Biochemist: The target is a cyclic nucleotide-binding domain-containing protein from Verrucomicrobium sp. GAS474.

Target sequence: MKDAPFQPDQEATMVATLRQVSFFSHLEDRHIVEIFKMSRLRQFERGEVVIPEGVYDSFVYILLTGEVEVRKNGASISRLHTTGDIFGELAIINYEPRSASVVAMTLTSCLAIDAAFLDTLLPHDRDTIYAVVYKLFAEIVANRLRATSNELAAVREENFELRLKLAKYQR

Starting binder sequence: DEDEEKEEEKRRLFDEFISLANQAQDSDDNEEEKEEYIEAALDIAVAIKDIDSSPESNPQIAIILAVALRAQ

In silico complex, binder last:
């Protein structure tokens, strides 16, 4: 016996479950369904490149397990290790090549969402989704800036203390 | 430590779940094989949920349950 079509109560349960995830939490039901249909679970080995710098693609990633590092010109910019963290979001905002690479630091699993679905929507629906997603991405960027600023302050303090220690021994 | 053992078991189960879910997604032209992968993935999703009984269910649990529901 072949499977029956998707049951309506299973769809409603799927949508309610997905609303617990920040990316989906404020989207309309029909948009959650369509976006999730375009998504795929991806797994990356330690050291595997998730997003190559300088490449065009349309995927946004939600971290499920593991840890990734954002790199630009080989230098570590930030690390993401919290389930639900979103990366690759700039592909939705502009159609520029990726400004940084993302590398798996451990065995890492992600939900990969193909943002190409936006090209299939009417302008009104697309603008509605953008408003929700842009607010979420602004919060993500602000949090990353705060973390980077705190790290910079700590490094500057350590550098100052090392310079004082070195000056004591050079006399 | 009991919490560290639970997290290791959850990680192992999650890795197996992802493998089975992707195999089900890739088995478009073999419905019987696809259904076997889905059933195995659902068993693992339940096992992961049983380990993480916290009322503060995280996005990880929500997404694996949604994937399992989509596959049915």
């Amino acid at each position: 016996m072949k499977d029956a079509p998707f049951q309506p109560d299973q769809e409603a349960t799927m949508v309610a479950t997905l609303r617990q995830v920040s990316f989906f939490s404020h989207l309309e039901d029909r948009h959650i369904v369509e976006i999730f249909k375009m998504s795929r679970l991806r797994q990356f080995e330690r050291g595997e490149v998730v997003i190559p710098e300088g490449v065009y693609d349309s995927f946004v990633y939600i971290l499920l397990t593991g840890e990734v590092e954002v790199r630009k010109n080989g230098a570590s910019i930030s690390r993401l290790h919290t389930t639900g963290d979103i990366f690759g979001e700039l592909a939705i905002i502009n159609y520029e090549p990726r400004s940084a690479s993302v590398v798996a630091m451990t065995l890492t699993s992600c939900l990969a969402i193909d943002a190409a679905f936006l090209d299939t929507l009417l302008p009104h629906d697309r603008d509605t989704i953008y408003a929700v997603v842009y607010k979420l991405f602004a919060e993500i960027v602000a949090n990353r800036l705060r973390a980077t600023s705190n790290e910079l302050a700590a490094v500057r303090e350590e550098n100052f203390e090392l310079r004082l220690k070195l000056a004591k021994y050079q006399r | 430590d009991e919490d560290e053992e639970k997290e290791e078991e959850k990680r192992r189960l999650f890795d197996e779940f992802i493998s089975l879910a992707n195999q089900a997604q890739d088995s478009d032209d073999n419905e019987e094989e696809k259904e076997e992968y889905i059933e195995a993935a659902l068993d693992i999703a339940v096992a992961i949920k049983d380990i993480d009984s916290s009322p503060e269910s995280n996005p990880q649990i929500a997404i694996i349950l949604a994937v399992a529901l989509r596959a049915q």

All structures here are computed, so every effect on binding is a prediction rather than a measurement.

What does R70K do to the starting binder, our template?

Structural biologist: It is predicted to bind worse. R70, in the binder's C-terminal loop, rests against target F36 and hydrogen-bonds to its backbone and to S39. Lysine keeps the charge, yet the variant has no reliable placement on the target, so charge alone seems insufficient in this template.

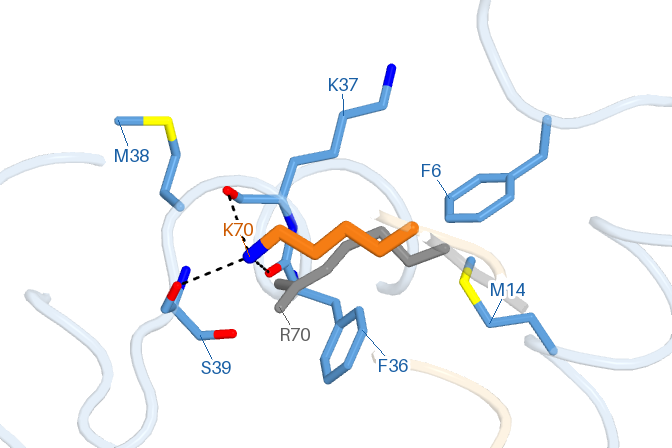
R70K near target F36, K37 and S39, with the old side chain gray, the new one orange and target residues blue. Only one of the repeated predictions is pictured each time, with dashes for its possible hydrogen bonds; the discussion ignores those that don't recur across predictions.

Biochemist: What about Q25N/E31S?

Structural biologist: The pair is predicted to bind worse. Binder Q25, in helix 1, only grazes target R40, and E31, in the binder's helix 2, has no lasting contact. The variant's position is uncertain, and such sparse contacts don't explain the loss.

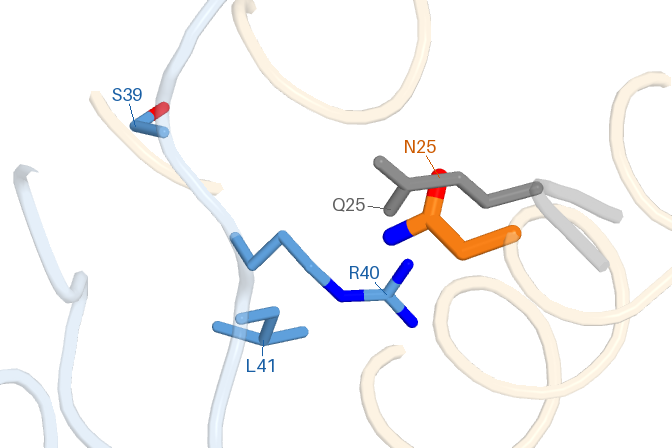
Q25N beside target S39, R40 and L41.

Biochemist: And Q25E/R70V?

Structural biologist: This is also predicted to bind worse, with no clear docking. Valine cannot make arginine's side-chain hydrogen bonds to target F36 and S39, a plausible cost, though the two mutations' effects can't be separated.

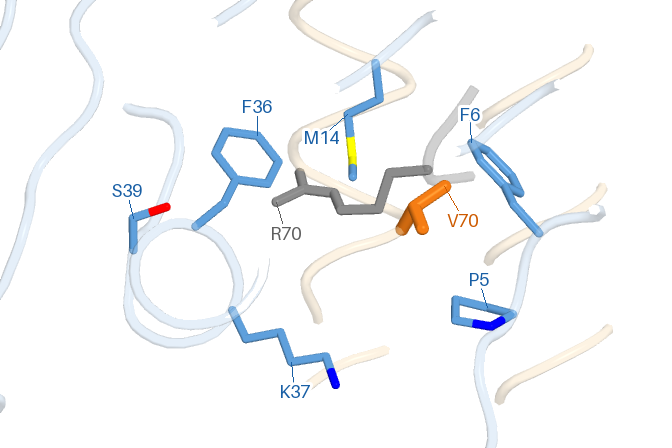
R70V near target F36, K37 and S39.

Biochemist: How does Q60N fare?

Structural biologist: It is predicted to bind worse. Q60, in binder helix 3, hydrogen-bonds to the backbone of target L64 and lies against T65. Asparagine's amide sits on a stalk one carbon shorter and may not reach, though the variant's placement is too uncertain to tell.

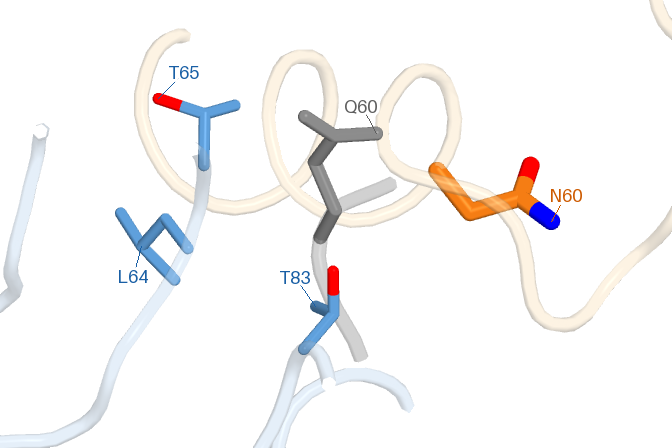
Q60N laid onto the template's pose, near target L64, T65 and T83.

Biochemist: What happens with A62G/R70K?

Structural biologist: The variant is predicted to bind worse and finds no convincing fit. Besides changing the loop arginine, it removes the helix 3 methyl group that touches target T17. R70K alone already does poorly here, so glycine's share is unclear.

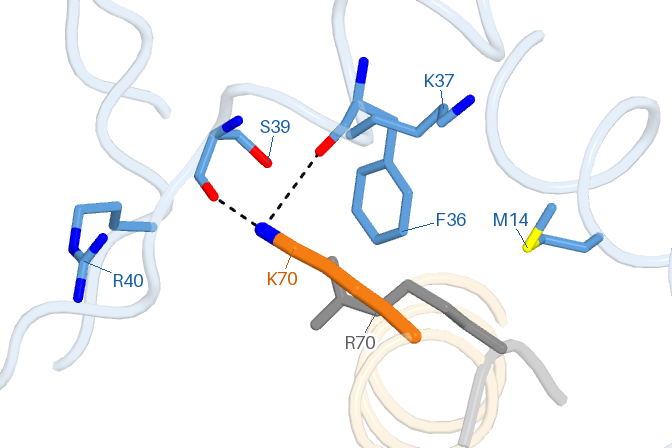
R70K near target F36, S39 and R40.

Biochemist: And R70D?

Structural biologist: Aspartate is predicted to bind worse, leaving the binding mode unresolved. Arginine donates hydrogen bonds to the backbone of target F36 and S39, and a short, negative side chain probably suits those carbonyl oxygens poorly.

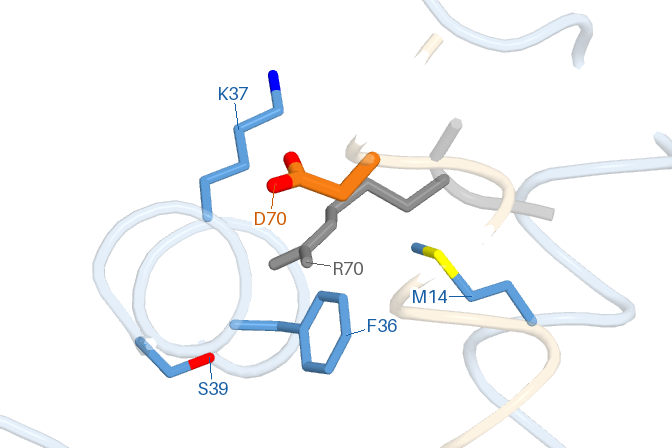
R70D near target M14, F36 and S39.

Biochemist: What does P59N do?

Structural biologist: It is predicted to bind worse. P59, early in binder helix 3, nestles against target V21 and T83. No dependable arrangement emerges with asparagine, whose polar amide may be a poor match for that partly nonpolar patch.

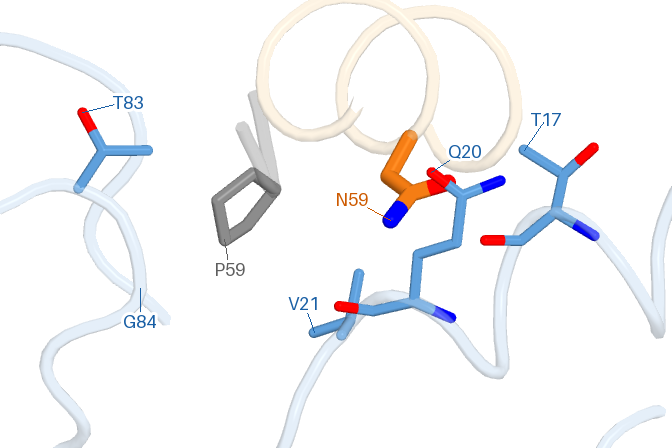
P59N laid onto the template's pose, near target Q20, V21 and T83.

Biochemist: How about F14N/R70A?

Structural biologist: Together they are predicted to bind worse, without a well-defined complex. The binder loses both the helix 1 ring that covers target L64, T65 and S109 and the arginine's hydrogen bonds. Either loss could matter.

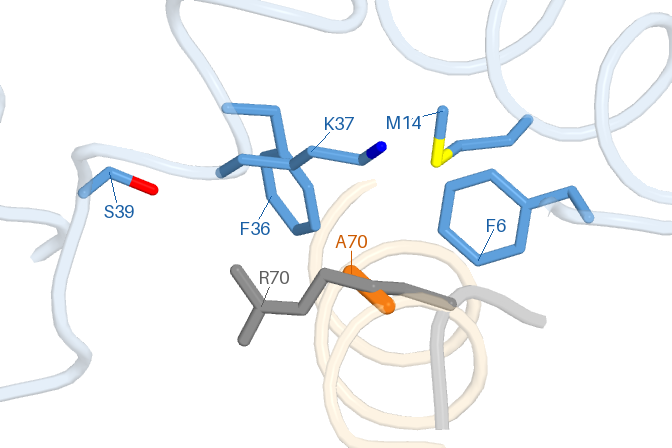
R70A near target F36, K37 and S39.

Biochemist: And P59T?

Structural biologist: This one is predicted to bind better and becomes the template. Threonine keeps the contacts with target V21 and T83, perhaps because its branched side chain offers a methyl group that asparagine lacks. Binder E56 now meets target T83 too, while binder D15 loses its hydrogen bond to target Q43, and binder I63 leaves target V21 and L111.

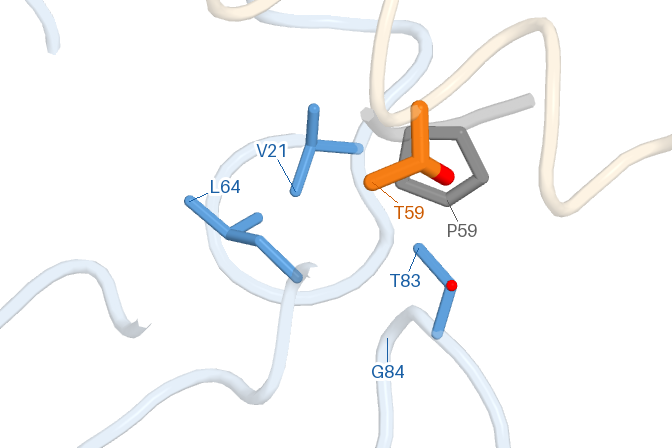
P59T beside target V21, L64 and T83.

Biochemist: What comes of A66L?

Structural biologist: It is predicted to bind far worse. In the starting complex, this helix 3 alanine fits against target L18 and F36. The leucine variant can't be placed reliably, which suggests that the spot, although hydrophobic, has little spare room.

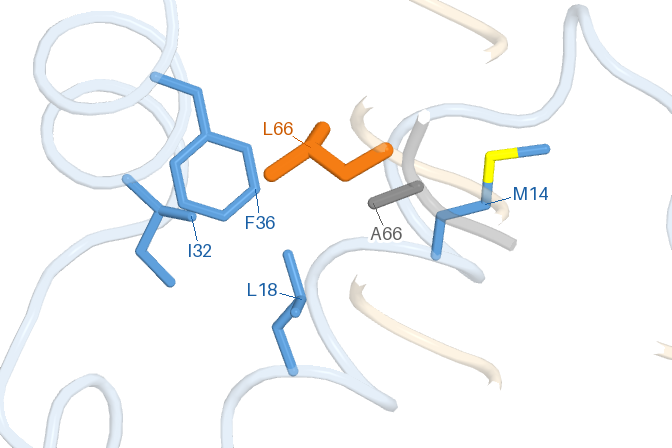
A66L among target M14, L18, I32 and F36.

Biochemist: And I18M/E56L?

Structural biologist: That pair is predicted to bind far worse, with no settled orientation. I18, in binder helix 1, touches target Q43 and S109, while E56, in binder helix 3, touches target T82 and T83. Losing isoleucine's branched shape or glutamate's polarity could be responsible.

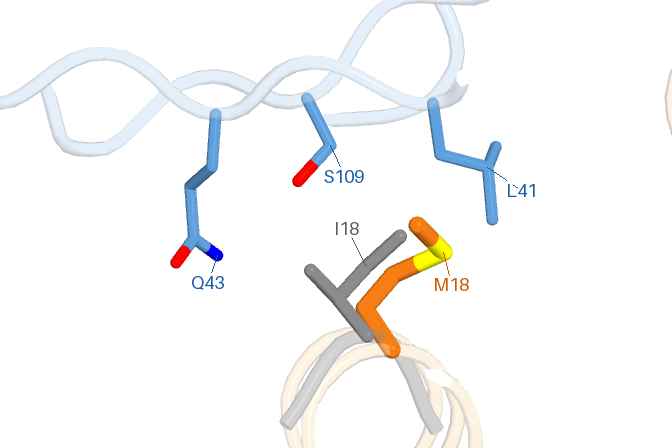
I18M laid onto the template's pose, near target L41, Q43 and S109.

Biochemist: What about N22L/V67M?

Structural biologist: The variant is predicted to bind far better, and both mutations join the template. In binder helix 1, N22 has no stable partner, whereas leucine reaches target L41 and Q43. In binder helix 3, V67 touches target L41, whereas the longer methionine spans F36, R40, L41 and L111. The binder also shifts, and its E56 gains a hydrogen bond to the backbone of target T83. Burying more nonpolar surface around target L41 probably helps, but neither mutation can take sole credit.

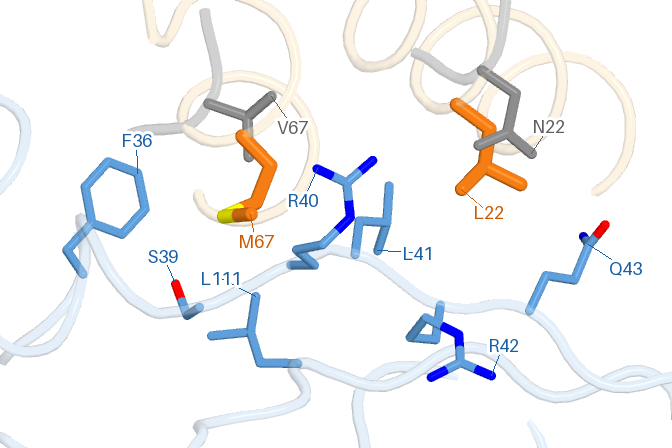
N22L/V67M around target F36, R40, L41, Q43 and L111.

Biochemist: How does A62G/R70K fare on this template?

Structural biologist: Here it is predicted to bind better, and both are carried forward. Lysine keeps arginine's contact with target F36 and its bonds to the F36 and S39 backbone, adding one to the K37 backbone. Arginine's close approach to the positive target R40 also disappears. Glycine only brushes target T17, and binder T59 loses a hydrogen bond to target Q20. Since the same pair does poorly on the starting binder, the shifted pose may be what lets it help.

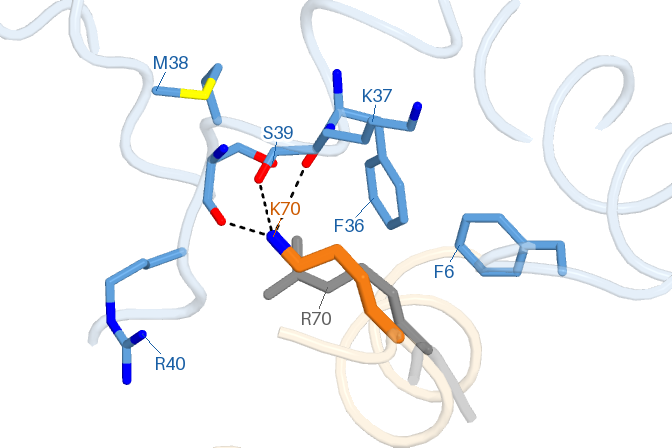
R70K beside target F36, K37, S39 and R40.

Biochemist: And K70Y/A71L?

Structural biologist: They are predicted to bind far worse. Tyrosine leans on target M14, V33 and K37 but gives up lysine's bonds to the backbone. Binder loop position 71 makes no consistent contact before or after, so the lost hydrogen bonds are the likelier cause.

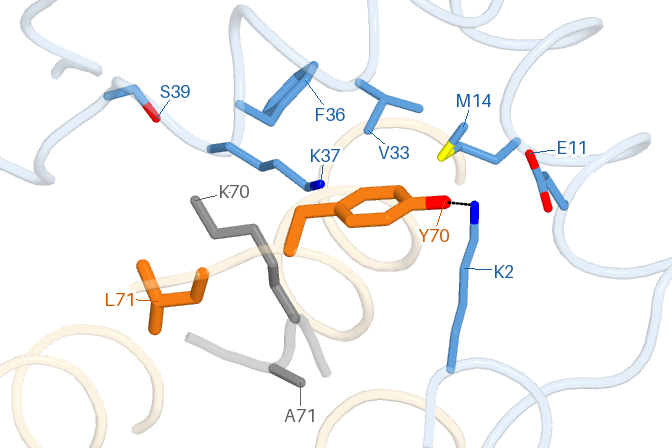
K70Y/A71L with target M14, V33, F36 and K37.

Biochemist: What does I18L do?

Structural biologist: It is predicted to bind far worse. Isoleucine sits against target T65 and S109, while leucine meets L41, L64 and T65, and the binder moves. Binder F14, D15 and L69 gain contacts, but binder E56 loses its hydrogen bond and packing with target T83, and binder T59 leaves target Q20. Moving one branch point apparently disturbs the fit well beyond that residue.

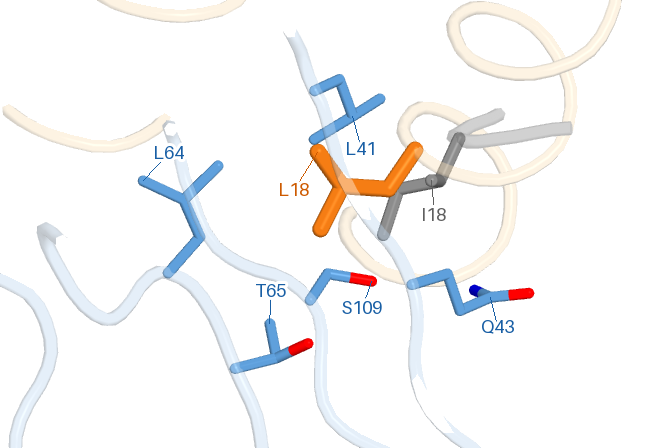
I18L among target L41, L64, T65 and S109.

Biochemist: How about L22Q?

Structural biologist: Glutamine is predicted to bind worse. It keeps leucine's contact with target L41 but loses Q43, which binder I18 picks up. This single change suggests that nonpolar packing at binder position 22 contributes in its own right.

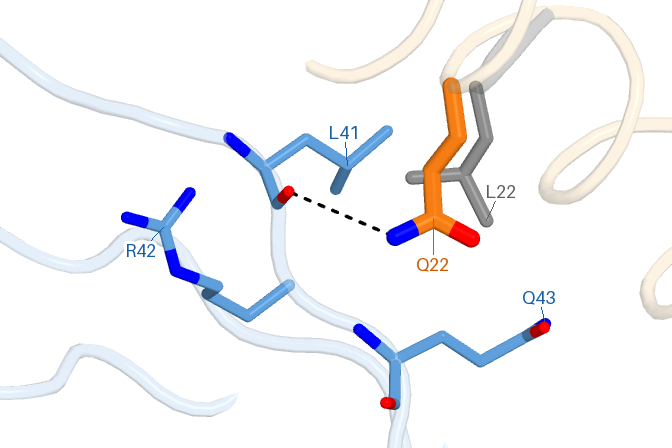
L22Q beside target L41, R42 and Q43.

Biochemist: And I64V/M67A?

Structural biologist: The variant is predicted to bind about as well, so the template stays. At position 64 in binder helix 3, valine touches target L41 as isoleucine does. Alanine only skims target F36 and L41, and binder K70 loses its bonds to the backbone of target F36 and K37. The contacts don't explain why this costs so little.

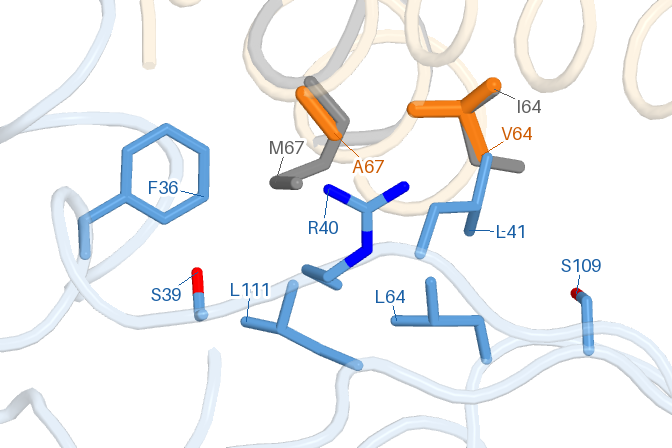
I64V/M67A near target F36, R40, L41 and L111.

Biochemist: Which design comes out best overall?

Structural biologist: The one carrying N22L/P59T/A62G/V67M/R70K. It is predicted to bind far better than the start, with a confidently modelled interface.

Final sequence: DEDEEKEEEKRRLFDEFISLALQAQDSDDNEEEKEEYIEAALDIAVAIKDIDSSPESNTQIGIILAMALKAQ

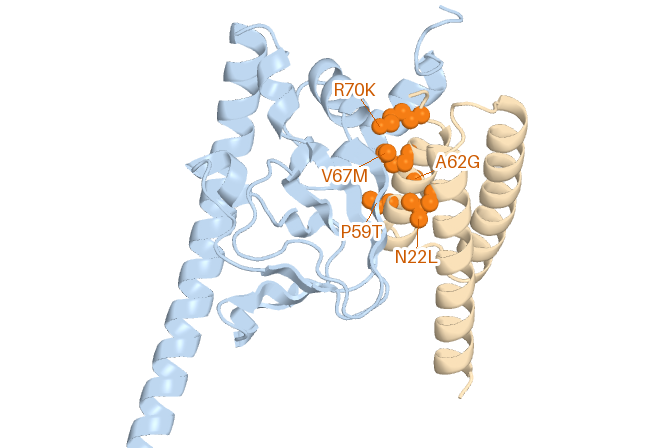
The final complex, with the target pale blue, the binder pale orange and side chains that differ from the start as orange spheres.

Biochemist: So what does this target want from a binder?

Structural biologist: The predictions favor nonpolar packing on the target's strands, flanked by hydrogen bonds. From binder helix 1, that means leucine at 22 against target L41 and Q43, and isoleucine at 18 against target T65 and S109. Nearby, binder Q25 bonds to the backbone of target L41, and binder D26 forms a salt bridge with target R40.

In binder helix 3, they favor threonine at 59, a glutamine at 60 that reaches the backbone of target L64, and a small alanine at 66 against target F36, with binder E56 bonding to target T83. Binder M67 packs broadly, though its bulk appears dispensable alongside I64V. Binder position 70 seems to need a long, positive hydrogen-bond donor for the target backbone around F36 and S39: arginine in the starting design, lysine together with G62 in the final one.

The predictions argue against leucine at binder positions 18 and 66, glutamine at 22, asparagine at 59 or 60, and aspartate at 70. Paired mutations also cast doubt on small or aromatic residues at 70. These preferences can depend on the template, so a mutation may deserve another look once the pose changes.